Mutating a nanobody against the CcgAII protein

The target was the CcgAII protein of Enterobacterales.

Target sequence: MCEYHDYEIINKYRNIFSELSKTEQSRCGCVYEMYQRNLSTAIDGYLSELTQEDKRKVIQLARAEFDYISPEEITEAIRQNQEDGYCSHGLDPNCCPLGCGDI

Starting nanobody, numbered sequentially: QVQLVETGGGLVQAGGSLRLSCAASGRTSDIIVMAWFRQAPGTEREFVALIAGHVFTQYADSVKGRFVISRDNDKNMAYLQMNSLKSEDTAIYYCGAARTGPSSIEVTEGDYDYWGQGTQVTVSS

Here is the predicted structure of the unmutated complex.
Amino acid sequence: MCEYHDYEIINKYRNIFSELSKTEQSRCGCVYEMYQRNLSTAIDGYLSELTQEDKRKVIQLARAEFDYISPEEITEAIRQNQEDGYCSHGLDPNCCPLGCGDI
Amino acid sequence: QVQLVETGGGLVQAGGSLRLSCAASGRTSDIIVMAWFRQAPGTEREFVALIAGHVFTQYADSVKGRFVISRDNDKNMAYLQMNSLKSEDTAIYYCGAARTGPSSIEVTEGDYDYWGQGTQVTVSS
Repeated sequence: MCEYHDYEIINKYRNIFSELSKTEQSRCGCVYEMYQRNLSTAIDGYLSELTQEDKRKVIQLARAEFDYISPEEITEAIRQNQEDGYCSHGLDPNCCPLGCGDI
Repeated sequence: QVQLVETGGGLVQAGGSLRLSCAASGRTSDIIVMAWFRQAPGTEREFVALIAGHVFTQYADSVKGRFVISRDNDKNMAYLQMNSLKSEDTAIYYCGAARTGPSSIEVTEGDYDYWGQGTQVTVSS
């Protein structure tokens, strides 16, 4: 009984996240860290609509197949980049395609 | 400490296909990026394709639409499916791996921490 519900909800969100992944990859160009953050943020929007039971299962899918990182992990990654002298996008500010170090 | 071993190279006629495999062993759990580069005689090593995480890919313009990179993280394998091969694709193909994702606009061999020994691909006309 629960196994069929779990199967249906996982397939639904796999399809949704697959389309989100295509969209975010086209937006982010060649910057993997921005792709990962943007996709994870979009996934968080869908997690908010789920029951806690379904959310846990969909988070497992997102981590296993879509490189999902939590908001807390994103915050820590940004802090680490700043400590290492990179821009918030994880790149050398002078080489960032988003222009973080342009003068 | 990671070792990379490429397989699947060989001789193929123009228009044909080959599939390259790269097996990673050792401390592989934190490898973020796997990539293929190639080097023809008298040239510098050239980027071909990368895959970061599960699904993020990039390709050199010269191979877009003809080559497909994929990855099996459970088996620590990366694959390069090469279709519609041309004589210009003749080269030694190298697998590379990195613990961090691409950090610049240019994808260069300096971005990679580990390399395989290479496998020869020869495309005859």

Every structure and binding effect described here was computed, not measured.

Binding under V55S+F56D was predicted to be impaired. In the binder's CDR2, F56 had rested against target Q25, C30, Y32 and Y35, while V55 only grazed the surface. The candidate could not be placed reliably, perhaps because a small, charged aspartate is a poor substitute for a ring among tyrosines.

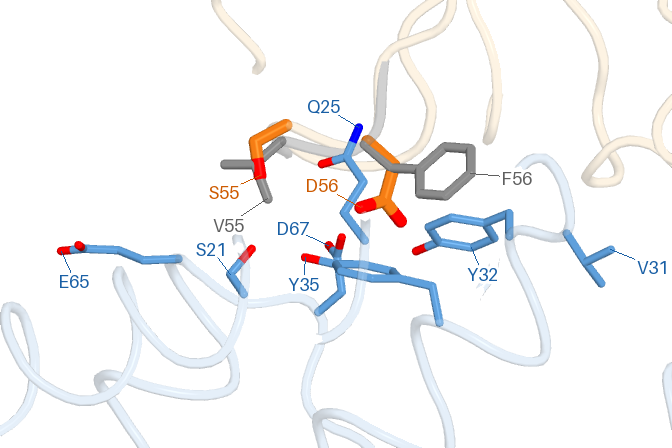
V55S+F56D laid onto the earlier pose near target S21, Q25, Y32 and Y35, with old side chains gray, new ones orange and target residues blue. In every panel, a dashed line is a polar contact in that particular model; only those that persist from model to model count as bonds in the text.

Should A52L+G53V be made, the prediction ran, recognition of the target would deteriorate. Binder A52 had lain against target Y32, with G53 brushing Y32 and D67. No dependable pose emerged, so the added bulk may have crowded this part of CDR2.

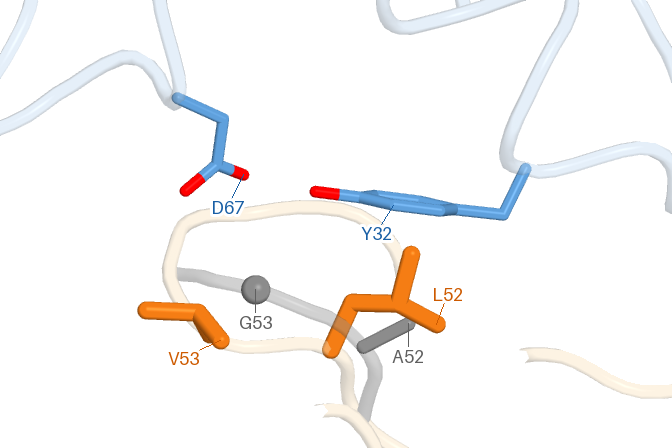
A52L+G53V laid onto the earlier pose beside target Y32 and D67.

Once V55S+G101A was introduced, the modelled interaction strengthened. Unlike valine, S55 hydrogen-bonded to target S21 and Y35, and its backbone bonded to Q25. In CDR3, A101 added a methyl group against target Y32, although binder Q58 lost contact with target C30. This candidate became the working design, and its tolerance of serine pointed to F56D as the earlier liability.

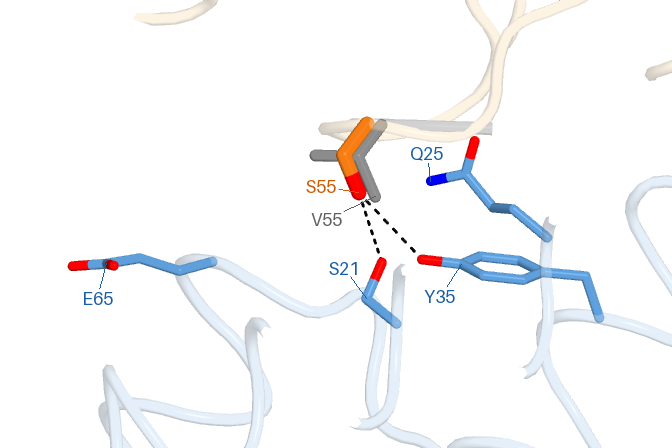
V55S with target S21, Q25, Y35 and E65.

The next change, A52P+S103D, made the predicted hold much looser, and the binder's position became uncertain. Proline may have distorted the backbone facing target Y32. Alternatively, aspartate may have been unwelcome near target G90 and L91, which binder S103 had skimmed.

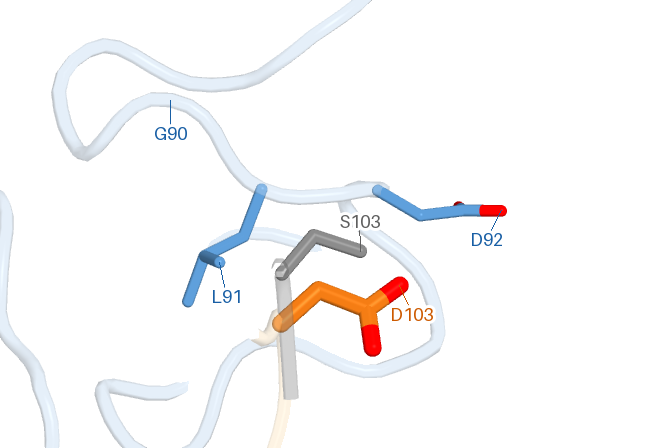
S103D with target G90, L91 and D92.

Checked in silico, A101I+S103W looked like a downgrade. Both mutations enlarged CDR3 side chains, one against target Y32 and the other near G90 and L91. Crowding was plausible, but there was no trustworthy pose to confirm it.

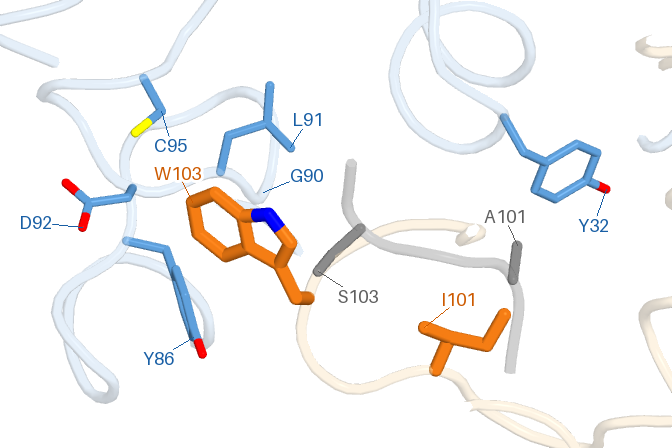
A101I+S103W laid onto the earlier pose near target Y32, Y86, G90 and L91.

Under I31L+P102L, the computed interface became weaker. Binder position 31, in CDR1, made no lasting contact with either side chain. L102 reached target Y86, whereas proline had only brushed target V31. The new contact did not explain the decline, though losing proline may have loosened CDR3.

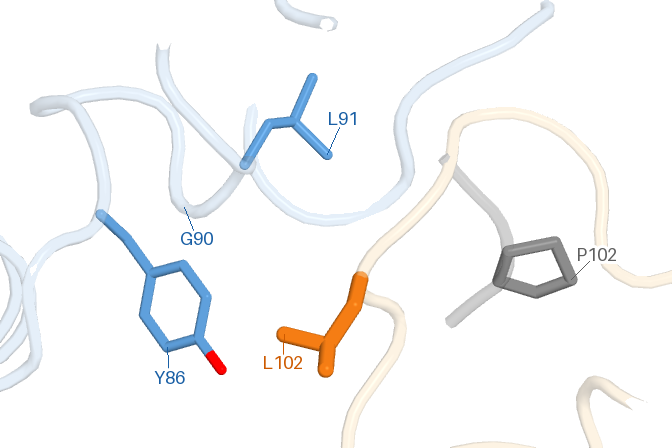
P102L near target Y86, G90 and L91, with the old binder laid onto the new pose.

Predicted binding improved with A52V+Q58R. V52 kept the contact with target Y32 using a slightly larger nonpolar group, and R58 just reached target C30, where glutamine had no steady partner. Binder S55 also gained backbone and side-chain hydrogen bonds to target D67. Neither mutation could be credited alone, and both entered the working design.

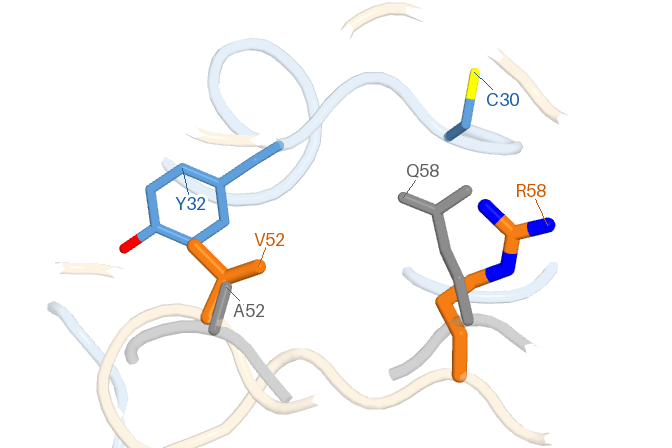
A52V+Q58R with target C30 and Y32.

With S55A+F56V, recognition was expected to deteriorate sharply. The binder gave up the hydroxyl that bonded to target Y35 and D67, along with the ring that met Q25, Y32 and Y35. Either loss could have accounted for the lack of a settled pose.

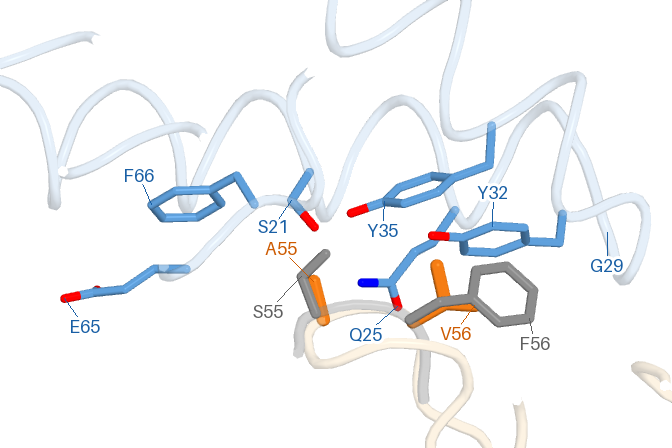
S55A+F56V with target S21, Q25, Y32, Y35 and E65.

Once R58S+I105L was introduced, the modelled interaction weakened greatly. S58 lost arginine's faint contact with target C30, while binder L105 settled against that cysteine, which isoleucine had not steadily reached. This modest exchange left the size of the drop unexplained.

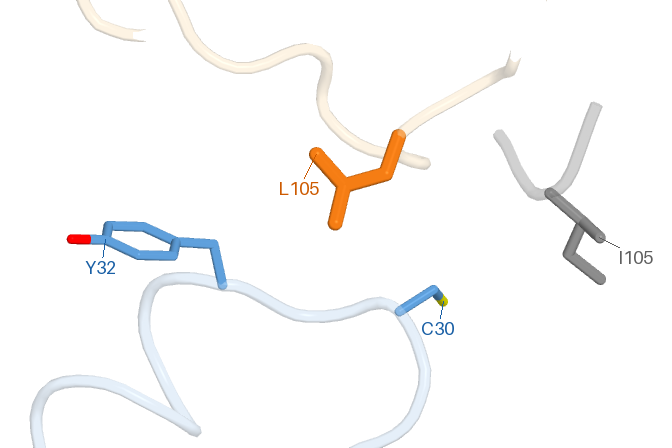
I105L near target C30 and Y32, with the old binder laid onto the new pose.

The change R58L+P102R left the predicted hold far looser. Binder R102 hydrogen-bonded to target N81 and leaned on Y86, where proline had made no steady contact, but L58 fell away from target C30. Two consecutive large losses had now involved removing R58, suggesting that it mattered more than its light contact implied.

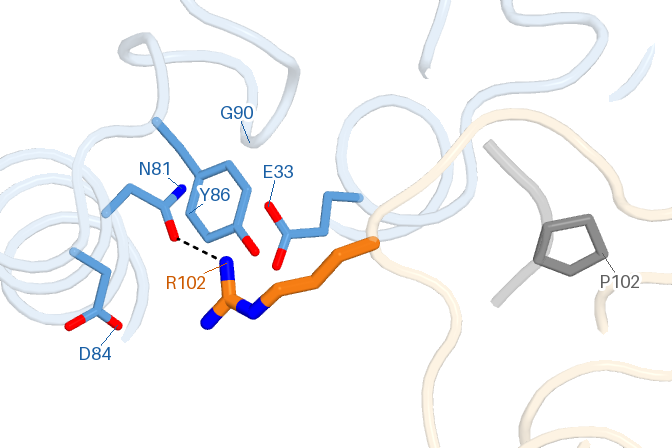
P102R near target N81, D84 and Y86, with the old binder laid onto the new pose.

In silico, I32Y+T57H looked like a major downgrade. Binder I32 had sat against target Y32, and the backbone of binder T57 had bonded to target Q25. The candidate found no reliable placement, possibly because a tyrosine ring in CDR1 was too large for the space beside target Y32.

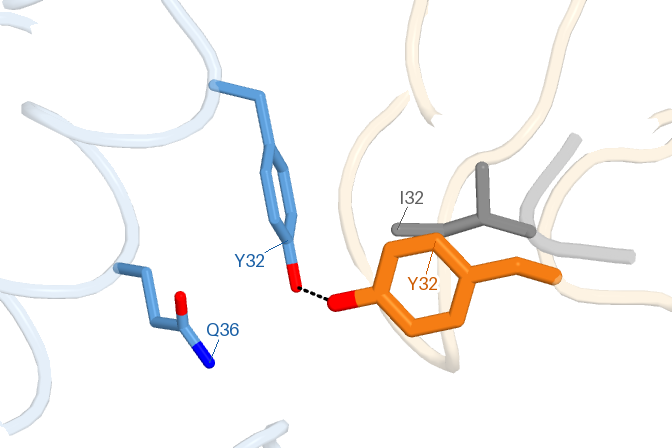
The binder's I32Y mutation with target Y32 and Q36.

Under F56I+I105R, the computed interface became much weaker, and the pose was unresolved. Branched isoleucine probably could not reproduce the flat face that F56 offered to target Q25, Y32 and Y35. The new charge at binder position 105, previously without a steady contact, may also have contributed.

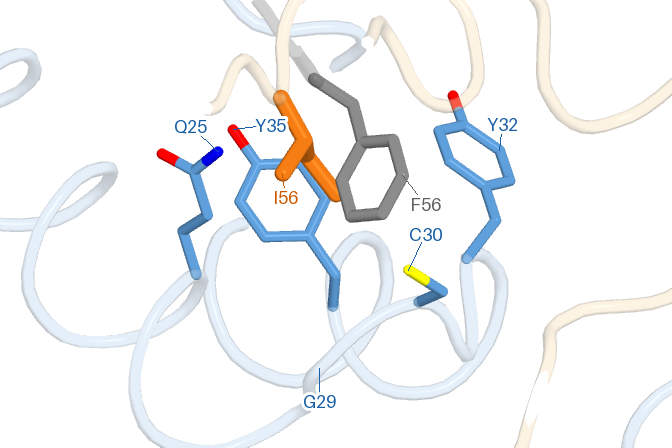
F56I with target Q25, C30, Y32 and Y35.

Binding under S55R+S103L+Y112I was predicted to improve. R55 gave up serine's bonds to target Y35 and D67 but kept the backbone bond to Q25. Its long, positive side chain formed a salt bridge with target E65, hydrogen-bonded to S18 and the E65 backbone, and lay against F66. Binder L103 only skimmed target V31, G90 and L91, and position 112 stayed clear of the interface.

Elsewhere, binder F56 gained contact with target V31, R58 bonded to the backbone of target Q25, and I105 met target G29. The arginine at 55 seemed the likeliest contributor, though it was not tested alone. All three mutations passed into the working design.

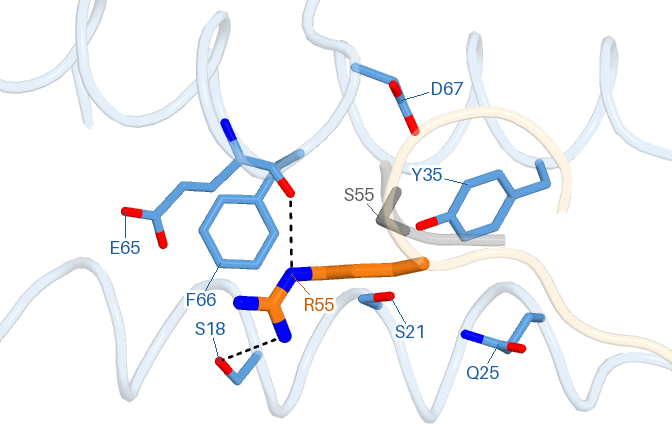
S55R with target S18, Q25, E65 and F66.

With H54R+E106S, recognition was expected to continue about unaltered. Like histidine, binder R54 bonded to the backbone of target A64, lay against E65 and D67, and kept its backbone bond to D67. It lost the side-chain bond to D67 and the close fit against A64, which its positive charge near acidic residues may have offset. Binder position 106 made no steady contact either way, and the working design was left unchanged.

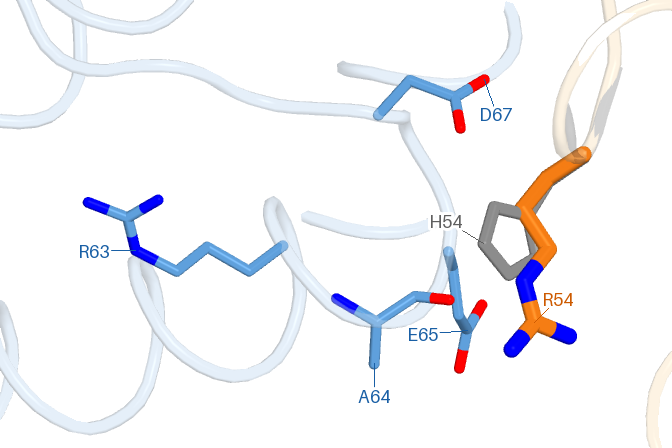
H54R with target R63, A64, E65 and D67.

Once F56M+T57L was introduced, the modelled interaction weakened markedly. M56 still touched target C30, Y32 and Y35 but lost Q25 and V31, and L57 lacked threonine's backbone and side-chain bonds to Q25. Binder R58 also lost its bonds to the target backbone at Q25 and C30, and I105 left G29. The contacts around target Q25 appeared to depend on one another.

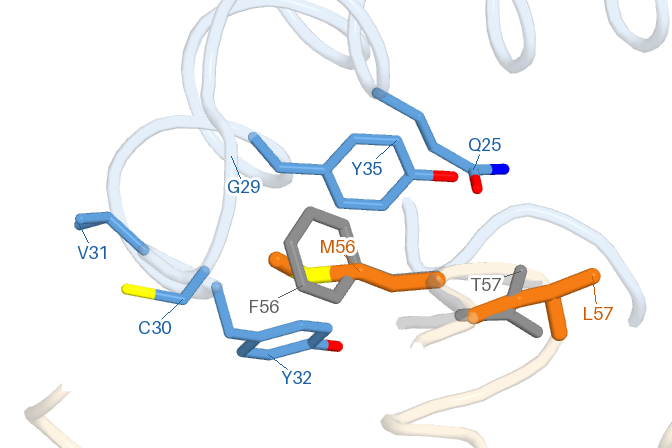
F56M+T57L with target Q25, C30, V31, Y32 and Y35.

The change H54K+F56L loosened the predicted hold. K54 stayed against target E65 and D67 but lost A64 and the side-chain bond to D67. L56 kept most of the ring's neighbours except target V31, while binder T57 lost its side-chain bond to target Q25 and R58 its bond to that residue's backbone. Leucine seemed only a partial mimic of phenylalanine.

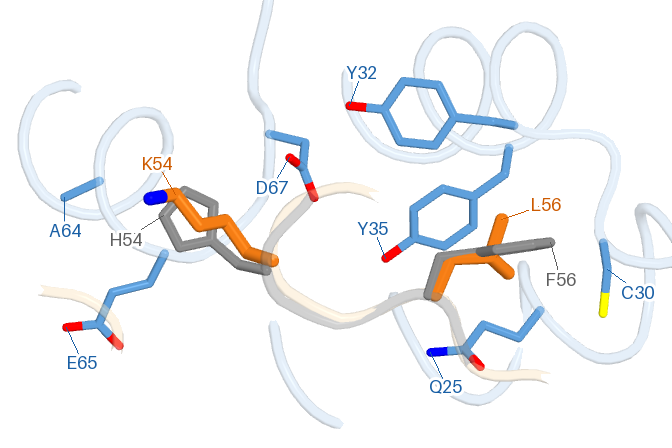
H54K+F56L with target Q25, Y32, Y35, A64, E65 and D67.

Checked in silico, T57H+R58V looked like a downgrade. H57 preserved threonine's bonds to target Q25, but V58 could not replace arginine's bonds to the backbone of Q25 and C30, and binder I105 slipped off target G29. This implicated the loss of arginine and made I32Y the likelier problem in the earlier candidate containing T57H.

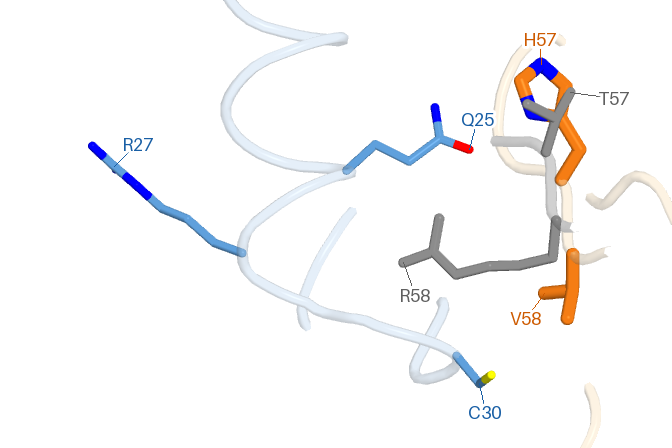
T57H+R58V with target Q25, R27 and C30.

The best design overall carried A52V+V55R+Q58R+G101A+S103L+Y112I. It was predicted to bind far better than the starting nanobody, with moderate confidence in the modelled interface.

Final sequence: QVQLVETGGGLVQAGGSLRLSCAASGRTSDIIVMAWFRQAPGTEREFVALIVGHRFTRYADSVKGRFVISRDNDKNMAYLQMNSLKSEDTAIYYCGAARTAPLSIEVTEGDIDYWGQGTQVTVSS

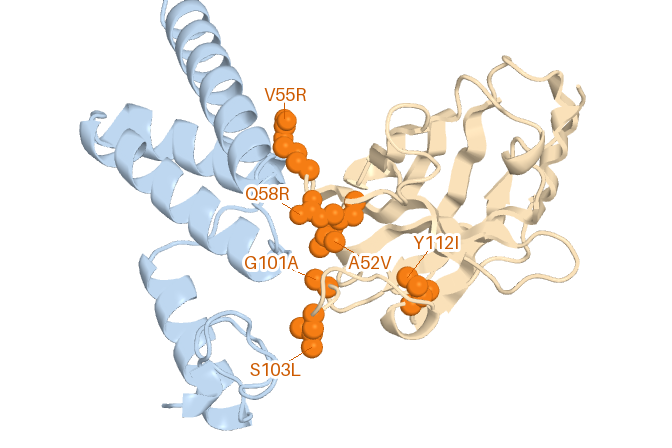
The whole final complex, with the target pale blue, the binder pale orange and side chains that differ from the start shown as orange spheres.

The predictions favored an interface carried mainly by CDR2. At its center was binder F56, spanning target Q25, C30, V31, Y32 and Y35. Every candidate that replaced this ring fared worse, although each also carried a second mutation. Around target Y32, the models favored nonpolar side chains of modest size: binder I32, V52 and A101.

The polar contacts favored histidine or arginine at binder position 54, beside target A64, E65 and D67, and arginine at 55 to pair with E65. Position 57 suited a hydrogen-bonding partner for target Q25, such as threonine, and position 58 an arginine able to reach the target backbone at Q25 and C30.

With the caution that mutations were tested in groups, the predictions argued against removing F56 or R58, adding more bulk around target Y32, placing proline at binder position 52, or putting aspartate or tryptophan at 103. They also discouraged replacing binder P102, even where the replacement gained new contacts near target Y86.